# Shaping a nanobody to a Streptomyces peptidoglycan-binding domain

The target is a peptidoglycan-binding domain-containing protein from Streptomyces, possibly just one domain of it. Its site is made mostly of loops, edged by helices, and mixes hydrophobic side chains with charged and polar groups.

Target sequence: MARSESVYDLVAMNLGLDTYEAGNVQQWLMRYWRYAGPLNGVLGPDSWMAFQGCLKARWSYTGAINGEVRSDTVSALQRMLAARRGYTGPIDGVPGTATQAAFKRFASGDGPTAADC

The binder is a 120-residue nanobody, numbered sequentially along the chain like the target.

Starting sequence: QVQLVETGGGLVQAGGSLRLSCAASGNISSMKVLGWFRQAPGKQRELVAAILSDGSTNYADSVKGRFTISRDNTKGSVYLQMNSLKPEDTAVYYCAASSTYVFGPDSSYWGRGTQVTVSS

Here is the predicted structure of the unmutated complex.
């Protein structure tokens, strides 16, 4: 087997969040966006699909809900972070250091809220 | 197409250091993220470190401060410097590339892996 495959457990990247921060995002996705996967601090495809649902509903994401984080997903995330967490960089679809810092602010402290989406 | 070949694995004493290299070839310029994963026996494959096309980096909690990912854009190579190694770092280490900003099932390419064994 050249790759490990599970719809819910595919290897992913947290875009700068540590395990606690990613867990906060997953709890929020579970509460508000029908995420049903593990609260394991790893933003896998199911976490990103739920997040894409939020981004589609409120932040002008027009791509597929597929758990693949391309520039369109990142642009929508950047729009949310600009509005909600003080992101001041460009809406360029590149999740650079400033995007990751704002994403950490979103995920830490009191965490994400119902108003964020 | 991207081909990835890992080198640099081996046996090392706890507290030691090791440097993994990954030679990447093919359509590497279209890749958004390059990284290292590891899989210990009986465990799920996990992200160790990633480097994005803009140079920003991400690390697993368990390796932060001990491991450093870097790349040489002119050679198409990616490296993992592993310091202060512990027996729990023992695993097969895989080089990976993705055409998106996560390592998803339809966007990722994988090397064959290199064994790292840390003895106490």
């Amino acid at each position: 087997m050249a790759r490990s495959e599970s719809v819910y457990d595919l290897v992913a990247m947290n875009l700068g969040l540590d395990t606690y921060e990613a867990g906060n995002v997953q709890q929020w996705l579970m509460r508000y966006w029908r995420y049903a996967g593990p609260l394991n601090g790893v933003l896998g495809p199911d976490s990103w699909m739920a997040f894409q649902g939020c981004l589609k509903a409120r932040w002008s994401y027009t791509g597929a809900i597929n758990g693949e984080v391309r520039s369109d997903t990142v642009s929508a995330l950047q729009r949310m972070l600009a509005a909600r967490r003080g992101y001041t960089g460009p809406i360029d679809g590149v999740p650079g250091t400033a995007t990751q810092a704002a994403f950490k602010r979103f995920a830490s402290g009191d965490g994400p809220t119902a108003a964020d989406c | 197409q991207v081909q990835l070949v890992e080198t640099g694995g081996g046996l090392v004493q706890a507290g030691g250091s090791l440097r993994l290299s990954c030679a990447a070839s093919g359509n590497i310029s279209s890749m958004k993220v390059l990284g290292w994963f590891r899989q210990a026996p009986g465990k799920q494959r996990e992200l160790v470190a990633a480097i994005l096309s803009d140079g920003s980096t991400n690390y697993a909690d368990s390796v932060k401060g001990r491991f450093t990912i870097s790349r040489d854009n002119t050679k198409g190579s990616v490296y993992l410097q592993m310091n202060s190694l512990k027996p729990e770092d023992t695993a097969v280490y895989y080089c990976a590339a993705s055409s998106t900003y996560v390592f998803g099932p339809d966007s990722s390419y994988w090397g064959r892996g290199t064994q790292v064994t840390v003895s106490s």

All structures and effects here come from computer modelling, and real binding may differ. Each step modifies the current lead, the best design so far, and is judged against it.

## CDR2 and the CDR3 loop

Step 1. The binder's Leu52, in CDR2, rests against the target's Met13 and Pro95. How does tyrosine in place of Leu52 alter recognition?

Prediction: Recognition worsens greatly. No reliable binding arrangement emerges, perhaps because a rigid ring cannot fit where leucine does. The starting design remains the current lead.

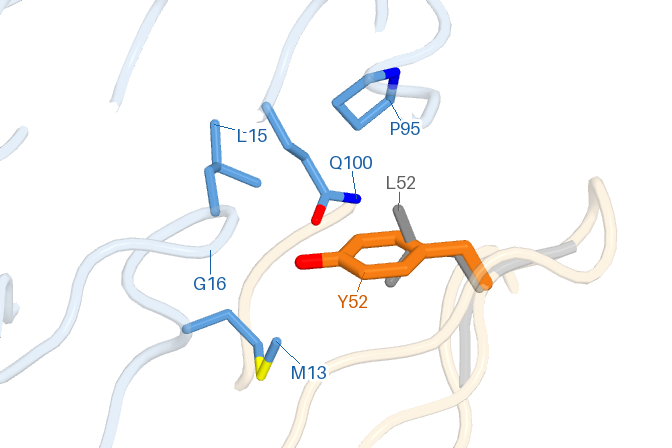
Tyrosine in place of Leu52 near target Met13 and Pro95, with the old side chain gray, the new one orange and target residues blue. Here and below, any dashes link polar atoms that lie close in one sampled model; the text goes by what most predictions agree on, which may be fewer bonds.

Step 2. In CDR3, Tyr101 hydrogen-bonds backbone to backbone with the target's Val69 and lies against Val74 and Pro95. Binder Ser99 grazes target Arg70, and Ser107 hydrogen-bonds to target Glu68. What is the expected effect of asparagine in place of Ser99, isoleucine in place of Tyr101 and arginine in place of Ser107?

Prediction: Binding diminishes sharply, and the variant is dropped. Its placement is uncertain. Losing the aromatic ring may matter, but the three effects cannot be separated.

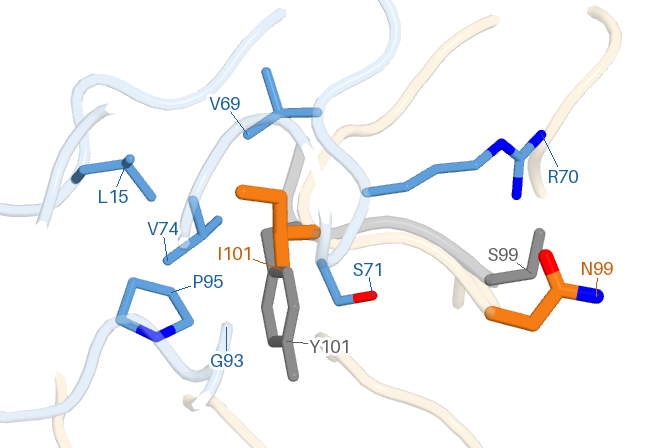
Isoleucine in place of Tyr101 and asparagine in place of Ser99, overlaid on the earlier pose near target Val69, Arg70 and Pro95.

Step 3. Binder Asp54 and Ser56, in CDR2, respectively touch target Val94 and hydrogen-bond to target Gln100. Gly104, in CDR3, skims target Val11 and Glu68. What do tryptophan in place of Asp54, isoleucine in place of Ser56 and leucine in place of Gly104 do to the strength of the complex?

Prediction: They weaken it greatly and are discarded. No dependable complex is modelled. Added bulk or the lost hydroxyl could be responsible.

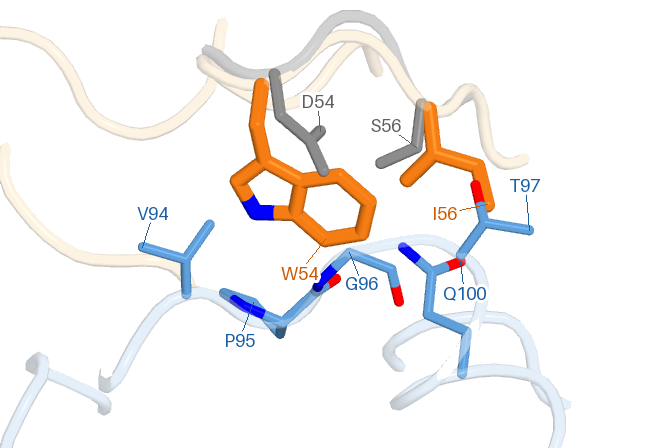
Tryptophan in place of Asp54 and isoleucine in place of Ser56, overlaid on the earlier pose near target Val94 and Gln100.

Step 4. Consider proline in place of Ser56, lysine in place of Tyr101 and aspartate in place of Gly104. The old residues meet target Gln100, the Val69, Val74 and Pro95 patch, and the fringes of Val11 and Glu68, respectively. Is this bad news for binding?

Prediction: Yes, very bad, and the current lead stands. The binder finds no convincing position. Proline removes a hydroxyl, lysine brings charge to a hydrophobic patch and aspartate may repel Glu68, so any could contribute.

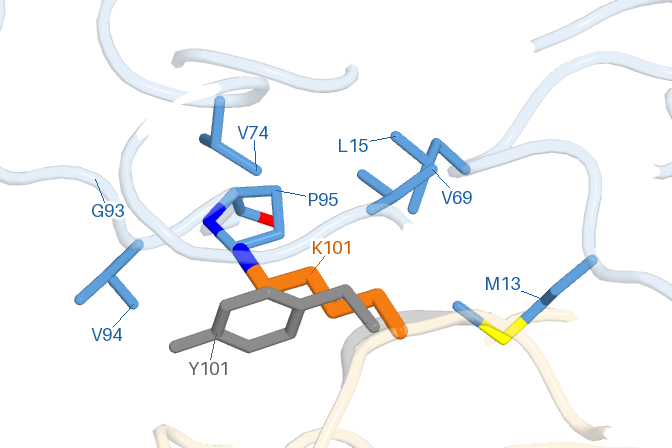
Lysine in place of Tyr101, overlaid on the earlier pose near target Val69, Val74 and Pro95.

Step 5. Statement: arginine in place of Tyr101 alone, at its contact with target Val69, Val74 and Pro95, would impair recognition. True?

Prediction: True, severely, so tyrosine stays. The modelled complex is unreliable. This isolated substitution suggests that the patch prefers a ring to a flexible, charged chain, consistent with both earlier variants here.

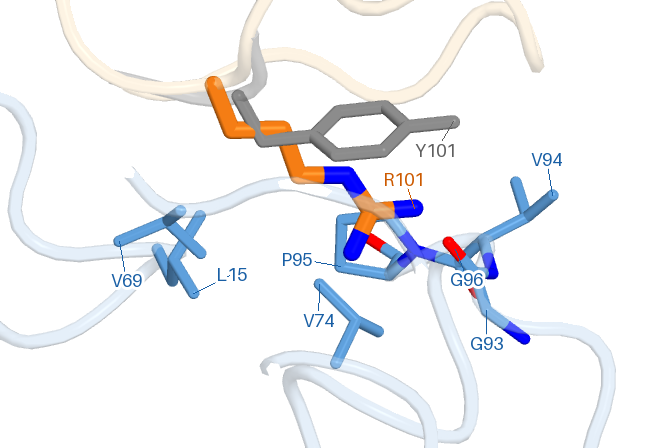
Arginine in place of Tyr101, overlaid on the earlier pose near target Val69, Val74 and Pro95.

## Beside the target's Arg70

Step 6. Thr100, in the binder's CDR3, leans on target Arg70. How does tyrosine in place of Thr100 affect the bound state?

Prediction: The bound state is destabilised, and threonine stays. The binder's position becomes uncertain, possibly because there is too little room for a ring.

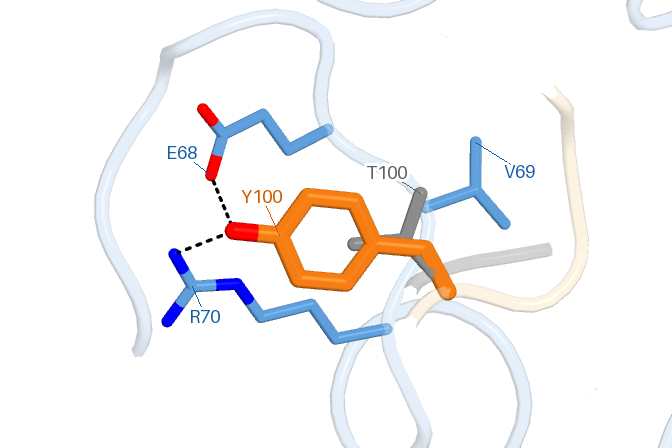
Tyrosine in place of Thr100 near target Glu68, Val69 and Arg70.

Step 7. The neighbouring Ser99 only brushes target Arg70. How does tyrosine in place of Ser99 alter recognition?

Prediction: Recognition is essentially unchanged, and the substitution is not kept. Tyrosine also only brushes Arg70, so its bulk probably lies outside the interface.

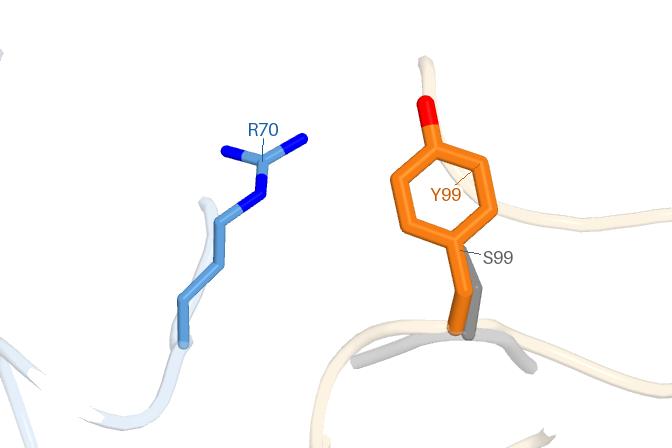
Tyrosine in place of Ser99 near target Arg70.

## Around the target's Met13 and Glu68

Step 8. Val33, in the binder's CDR1, sits against target Met13. What is the expected effect of phenylalanine in place of Val33?

Prediction: Binding diminishes greatly, so valine remains. No trustworthy arrangement results. Several binder side chains already surround Met13, and a ring may overcrowd them.

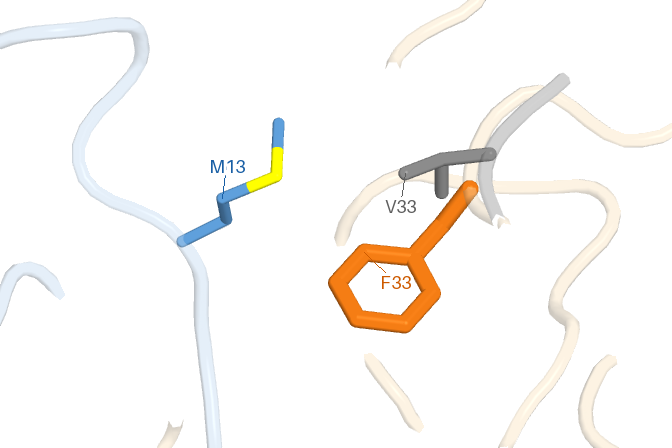
Phenylalanine in place of Val33, overlaid on the earlier pose near target Met13.

Step 9. Val102, in CDR3, nestles against target Met13, Trp48 and Val69. What does phenylalanine in place of Val102 do to the strength of the complex?

Prediction: It weakens it greatly and is discarded. The docking is doubtful, which suggests that this recess is too small for a ring.

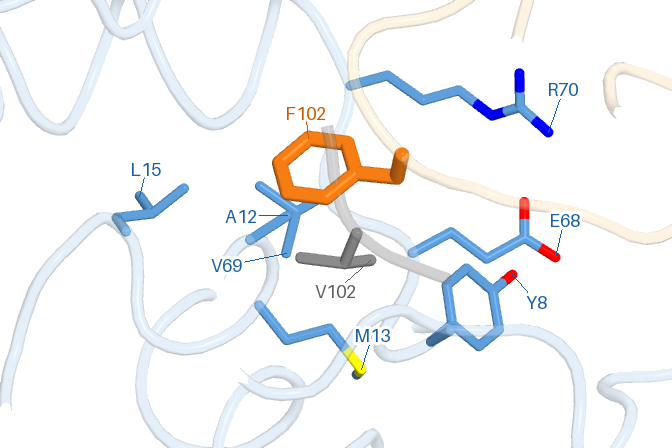
Phenylalanine in place of Val102 near target Met13, Glu68 and Val69.

Step 10. Binder Asn58, in CDR2, hydrogen-bonds to target Gln100. In CDR3, Pro105 grazes target Arg3 and Glu68, and Ser107 hydrogen-bonds to Glu68. Are threonine in place of Asn58, phenylalanine in place of Pro105 and tyrosine in place of Ser107 bad news for binding?

Prediction: Yes, very bad, and none is kept. The binder has no clear placement. Disturbed hydrogen bonds or a reshaped loop might explain this, but no single substitution can be blamed.

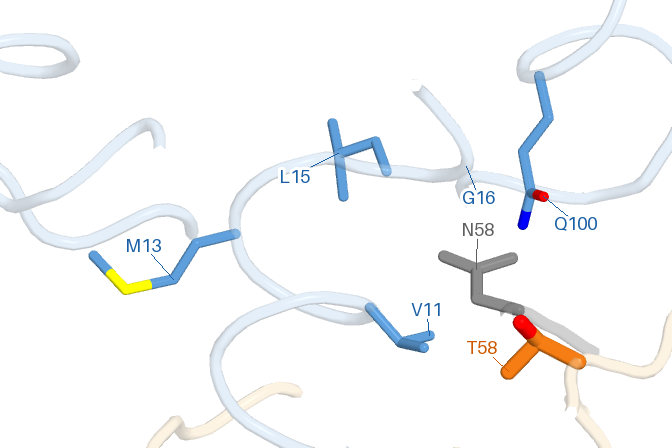
Threonine in place of Asn58 near target Met13, Leu15 and Gln100.

Step 11. Statement: asparagine in place of Val102, which touches target Met13, Trp48 and Val69, would impair recognition. True?

Prediction: Not true; recognition improves, and this becomes the current lead. Asparagine still touches Val69 and hydrogen-bonds to the backbone of target Gly67 and Val69. Binder Thr100 also gains contact with Glu68, and Ser107 a hydrogen bond to Arg70. A compact amide probably satisfies backbone groups that neither valine nor phenylalanine can.

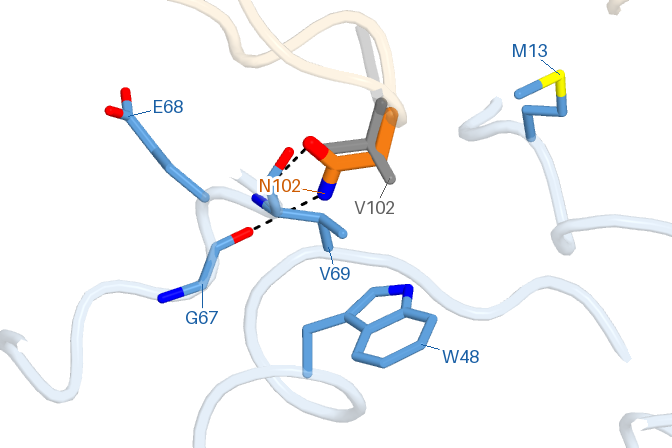
Asparagine in place of Val102 near target Trp48, Gly67 and Val69.

## CDR3 along the target's Gly67 to Arg70 loop

Step 12. Binder Thr100 now touches target Glu68 and Arg70. How does alanine in place of Thr100 affect the bound state?

Prediction: The bound state is about the same, and threonine is retained. Alanine still meets Arg70, although the Glu68 contact and Ser107's bond to Arg70 disappear. A small side chain seems sufficient here.

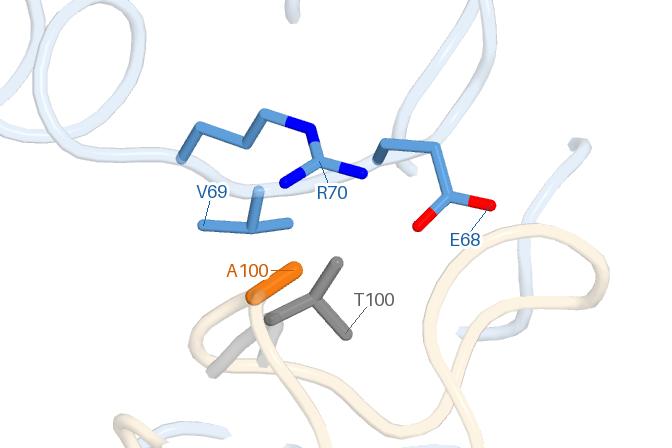
Alanine in place of Thr100 near target Glu68 and Arg70.

Step 13. Binder Ser99 still makes only glancing contact with target Arg70. How does threonine in place of Ser99 alter recognition?

Prediction: Recognition improves greatly, giving a new current lead. Threonine's own contact stays slight and does not explain the gain. Farther away, binder Asn58 now touches target Leu15 and bonds to its backbone, while framework Asp61 meets target Asp18. The branched side chain may settle the loop in a way that serine and tyrosine do not.

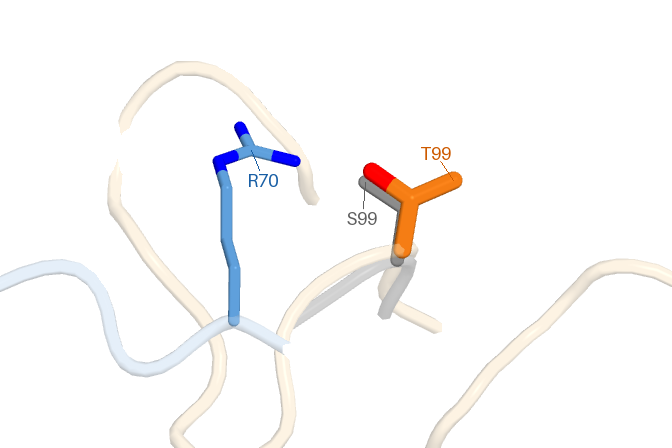
Threonine in place of Ser99 near target Arg70.

Step 14. Binder Asn102 bonds to the backbone of target Gly67 and Val69 and, in the current lead, touches Met13, Glu68 and Val69. Asp106 lies near the like-charged Glu68, and Ser107 hydrogen-bonds to Glu68 and Arg70. What is the expected effect of threonine in place of Asn102, glycine in place of Asp106 and lysine in place of Ser107?

Prediction: Binding diminishes sharply, and all three are dropped. Threonine touches target Ala12 and Val69 without the backbone bonds, and glycine makes no lasting contact. Lysine reaches Glu68 but sits near the positive Arg70, while binder Asn58 loses Met13 and Leu15. The lost bonds and new repulsion plausibly outweigh removing the acidic clash.

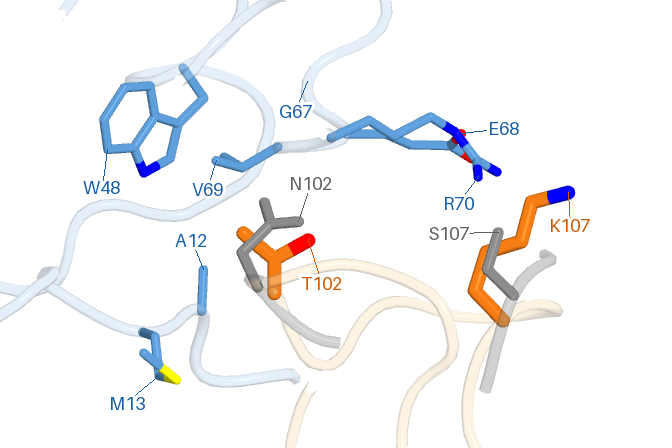
Threonine in place of Asn102 and lysine in place of Ser107 near target Gly67, Glu68, Val69 and Arg70.

Step 15. Binder Gly104 just skims target Glu68. What does methionine in place of Gly104 do to the strength of the complex?

Prediction: Nothing notable, so the current lead holds. Methionine lies across target Pro45, Gly67 and Glu68, and binder Asp106 no longer crowds Glu68. However, binder Ala50 loses Met13 and Ser107 loses its bond to Glu68, so gains and losses may cancel.

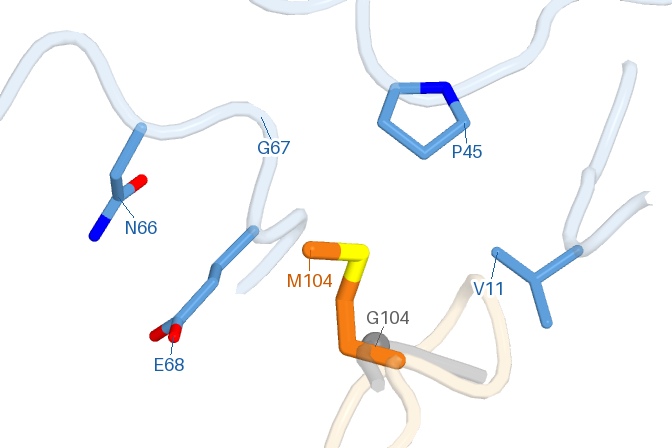
Methionine in place of Gly104 near target Pro45, Gly67 and Glu68.

## CDR2 and the target's Pro95 to Gln100 stretch

Step 16. Binder Leu52 rests on target Pro95, Ser56 hydrogen-bonds to Gln100, and Gly104 skims Glu68. Are isoleucine in place of Leu52, threonine in place of Ser56 and methionine in place of Gly104 bad news for binding?

Prediction: No, they are good news, and all three enter the current lead. Isoleucine keeps Pro95, threonine touches Gly96 and bonds to Thr97's side chain and backbone, and methionine again covers Pro45, Gly67 and Glu68. The binder's Thr99 backbone gains a bond to Arg70, and Tyr101 one to the Gly93 backbone. Binder Asn58 loses bonds to the Leu15 and Gly16 backbone, and Thr100 loses Glu68. Since methionine alone changes little, the benefit probably involves CDR2, though neither substitution there is isolated.

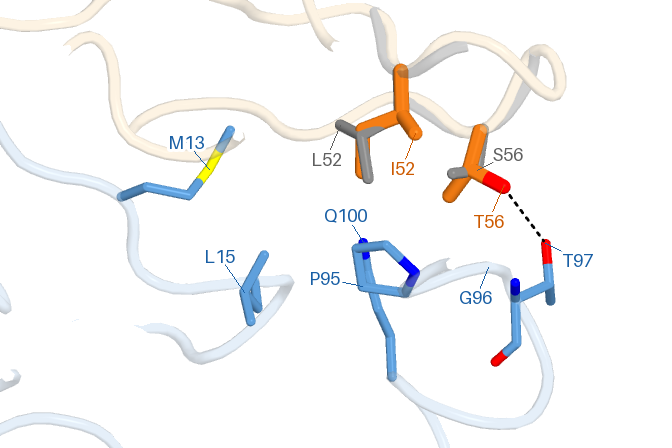
Threonine in place of Ser56 and isoleucine in place of Leu52 near target Pro95, Gly96 and Thr97.

Step 17. Statement: asparagine in place of Thr57, a CDR2 residue that hardly reaches target Gln100, would impair recognition. True?

Prediction: Not true; recognition stays about steady, and threonine remains. Asparagine makes no persistent contact, suggesting that this position is peripheral.

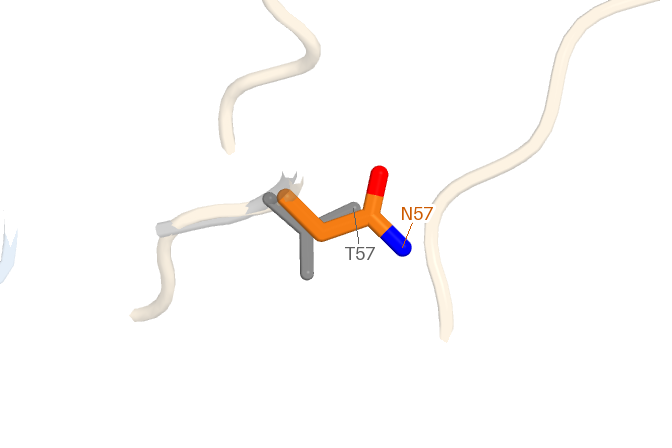
Asparagine in place of Thr57, with no target residue close enough to draw.

## The complete interface

The best design comes from step 16 and carries Ile52, Thr56, Thr99, Asn102 and Met104. It is predicted to bind far better than the starting design, with a confidently modelled interface.

Final sequence: QVQLVETGGGLVQAGGSLRLSCAASGNISSMKVLGWFRQAPGKQRELVAAIISDGTTNYADSVKGRFTISRDNTKGSVYLQMNSLKPEDTAVYYCAASTTYNFMPDSSYWGRGTQVTVSS

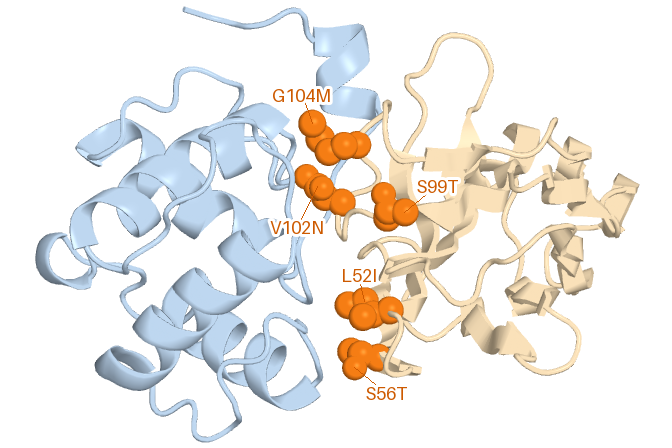
The final complex, with the target pale blue, the binder pale orange and side chains that differ from the start as orange spheres.

## What the target wants

The predictions favor a CDR3 that hydrogen-bonds to the target's backbone. Binder Tyr101 bonds to Val69 and Gly93 and lays its ring against Val74 and Pro95, while Asn102 offers a compact amide to Gly67 and Val69. Threonine is favored at binder position 99, apparently indirectly, and a small residue at 100.

In CDR2, they favor an aliphatic residue at 52 against target Pro95, a small hydroxyl-bearing one at 56 near Thr97, and Asn58 reaching Met13 and Gln100. The binder's framework adds Gln44 against target Asp9, Arg45 against Leu10 and Asp61 against Asp18 and Thr19. Binder position 104 tolerates methionine, and 57 tolerates asparagine.

The predictions argue against aromatic rings at binder positions 33, 52, 100 and 102, and against replacing Tyr101 with a positive charge. Large side chains at 107 also warrant caution, although they appear only alongside other substitutions.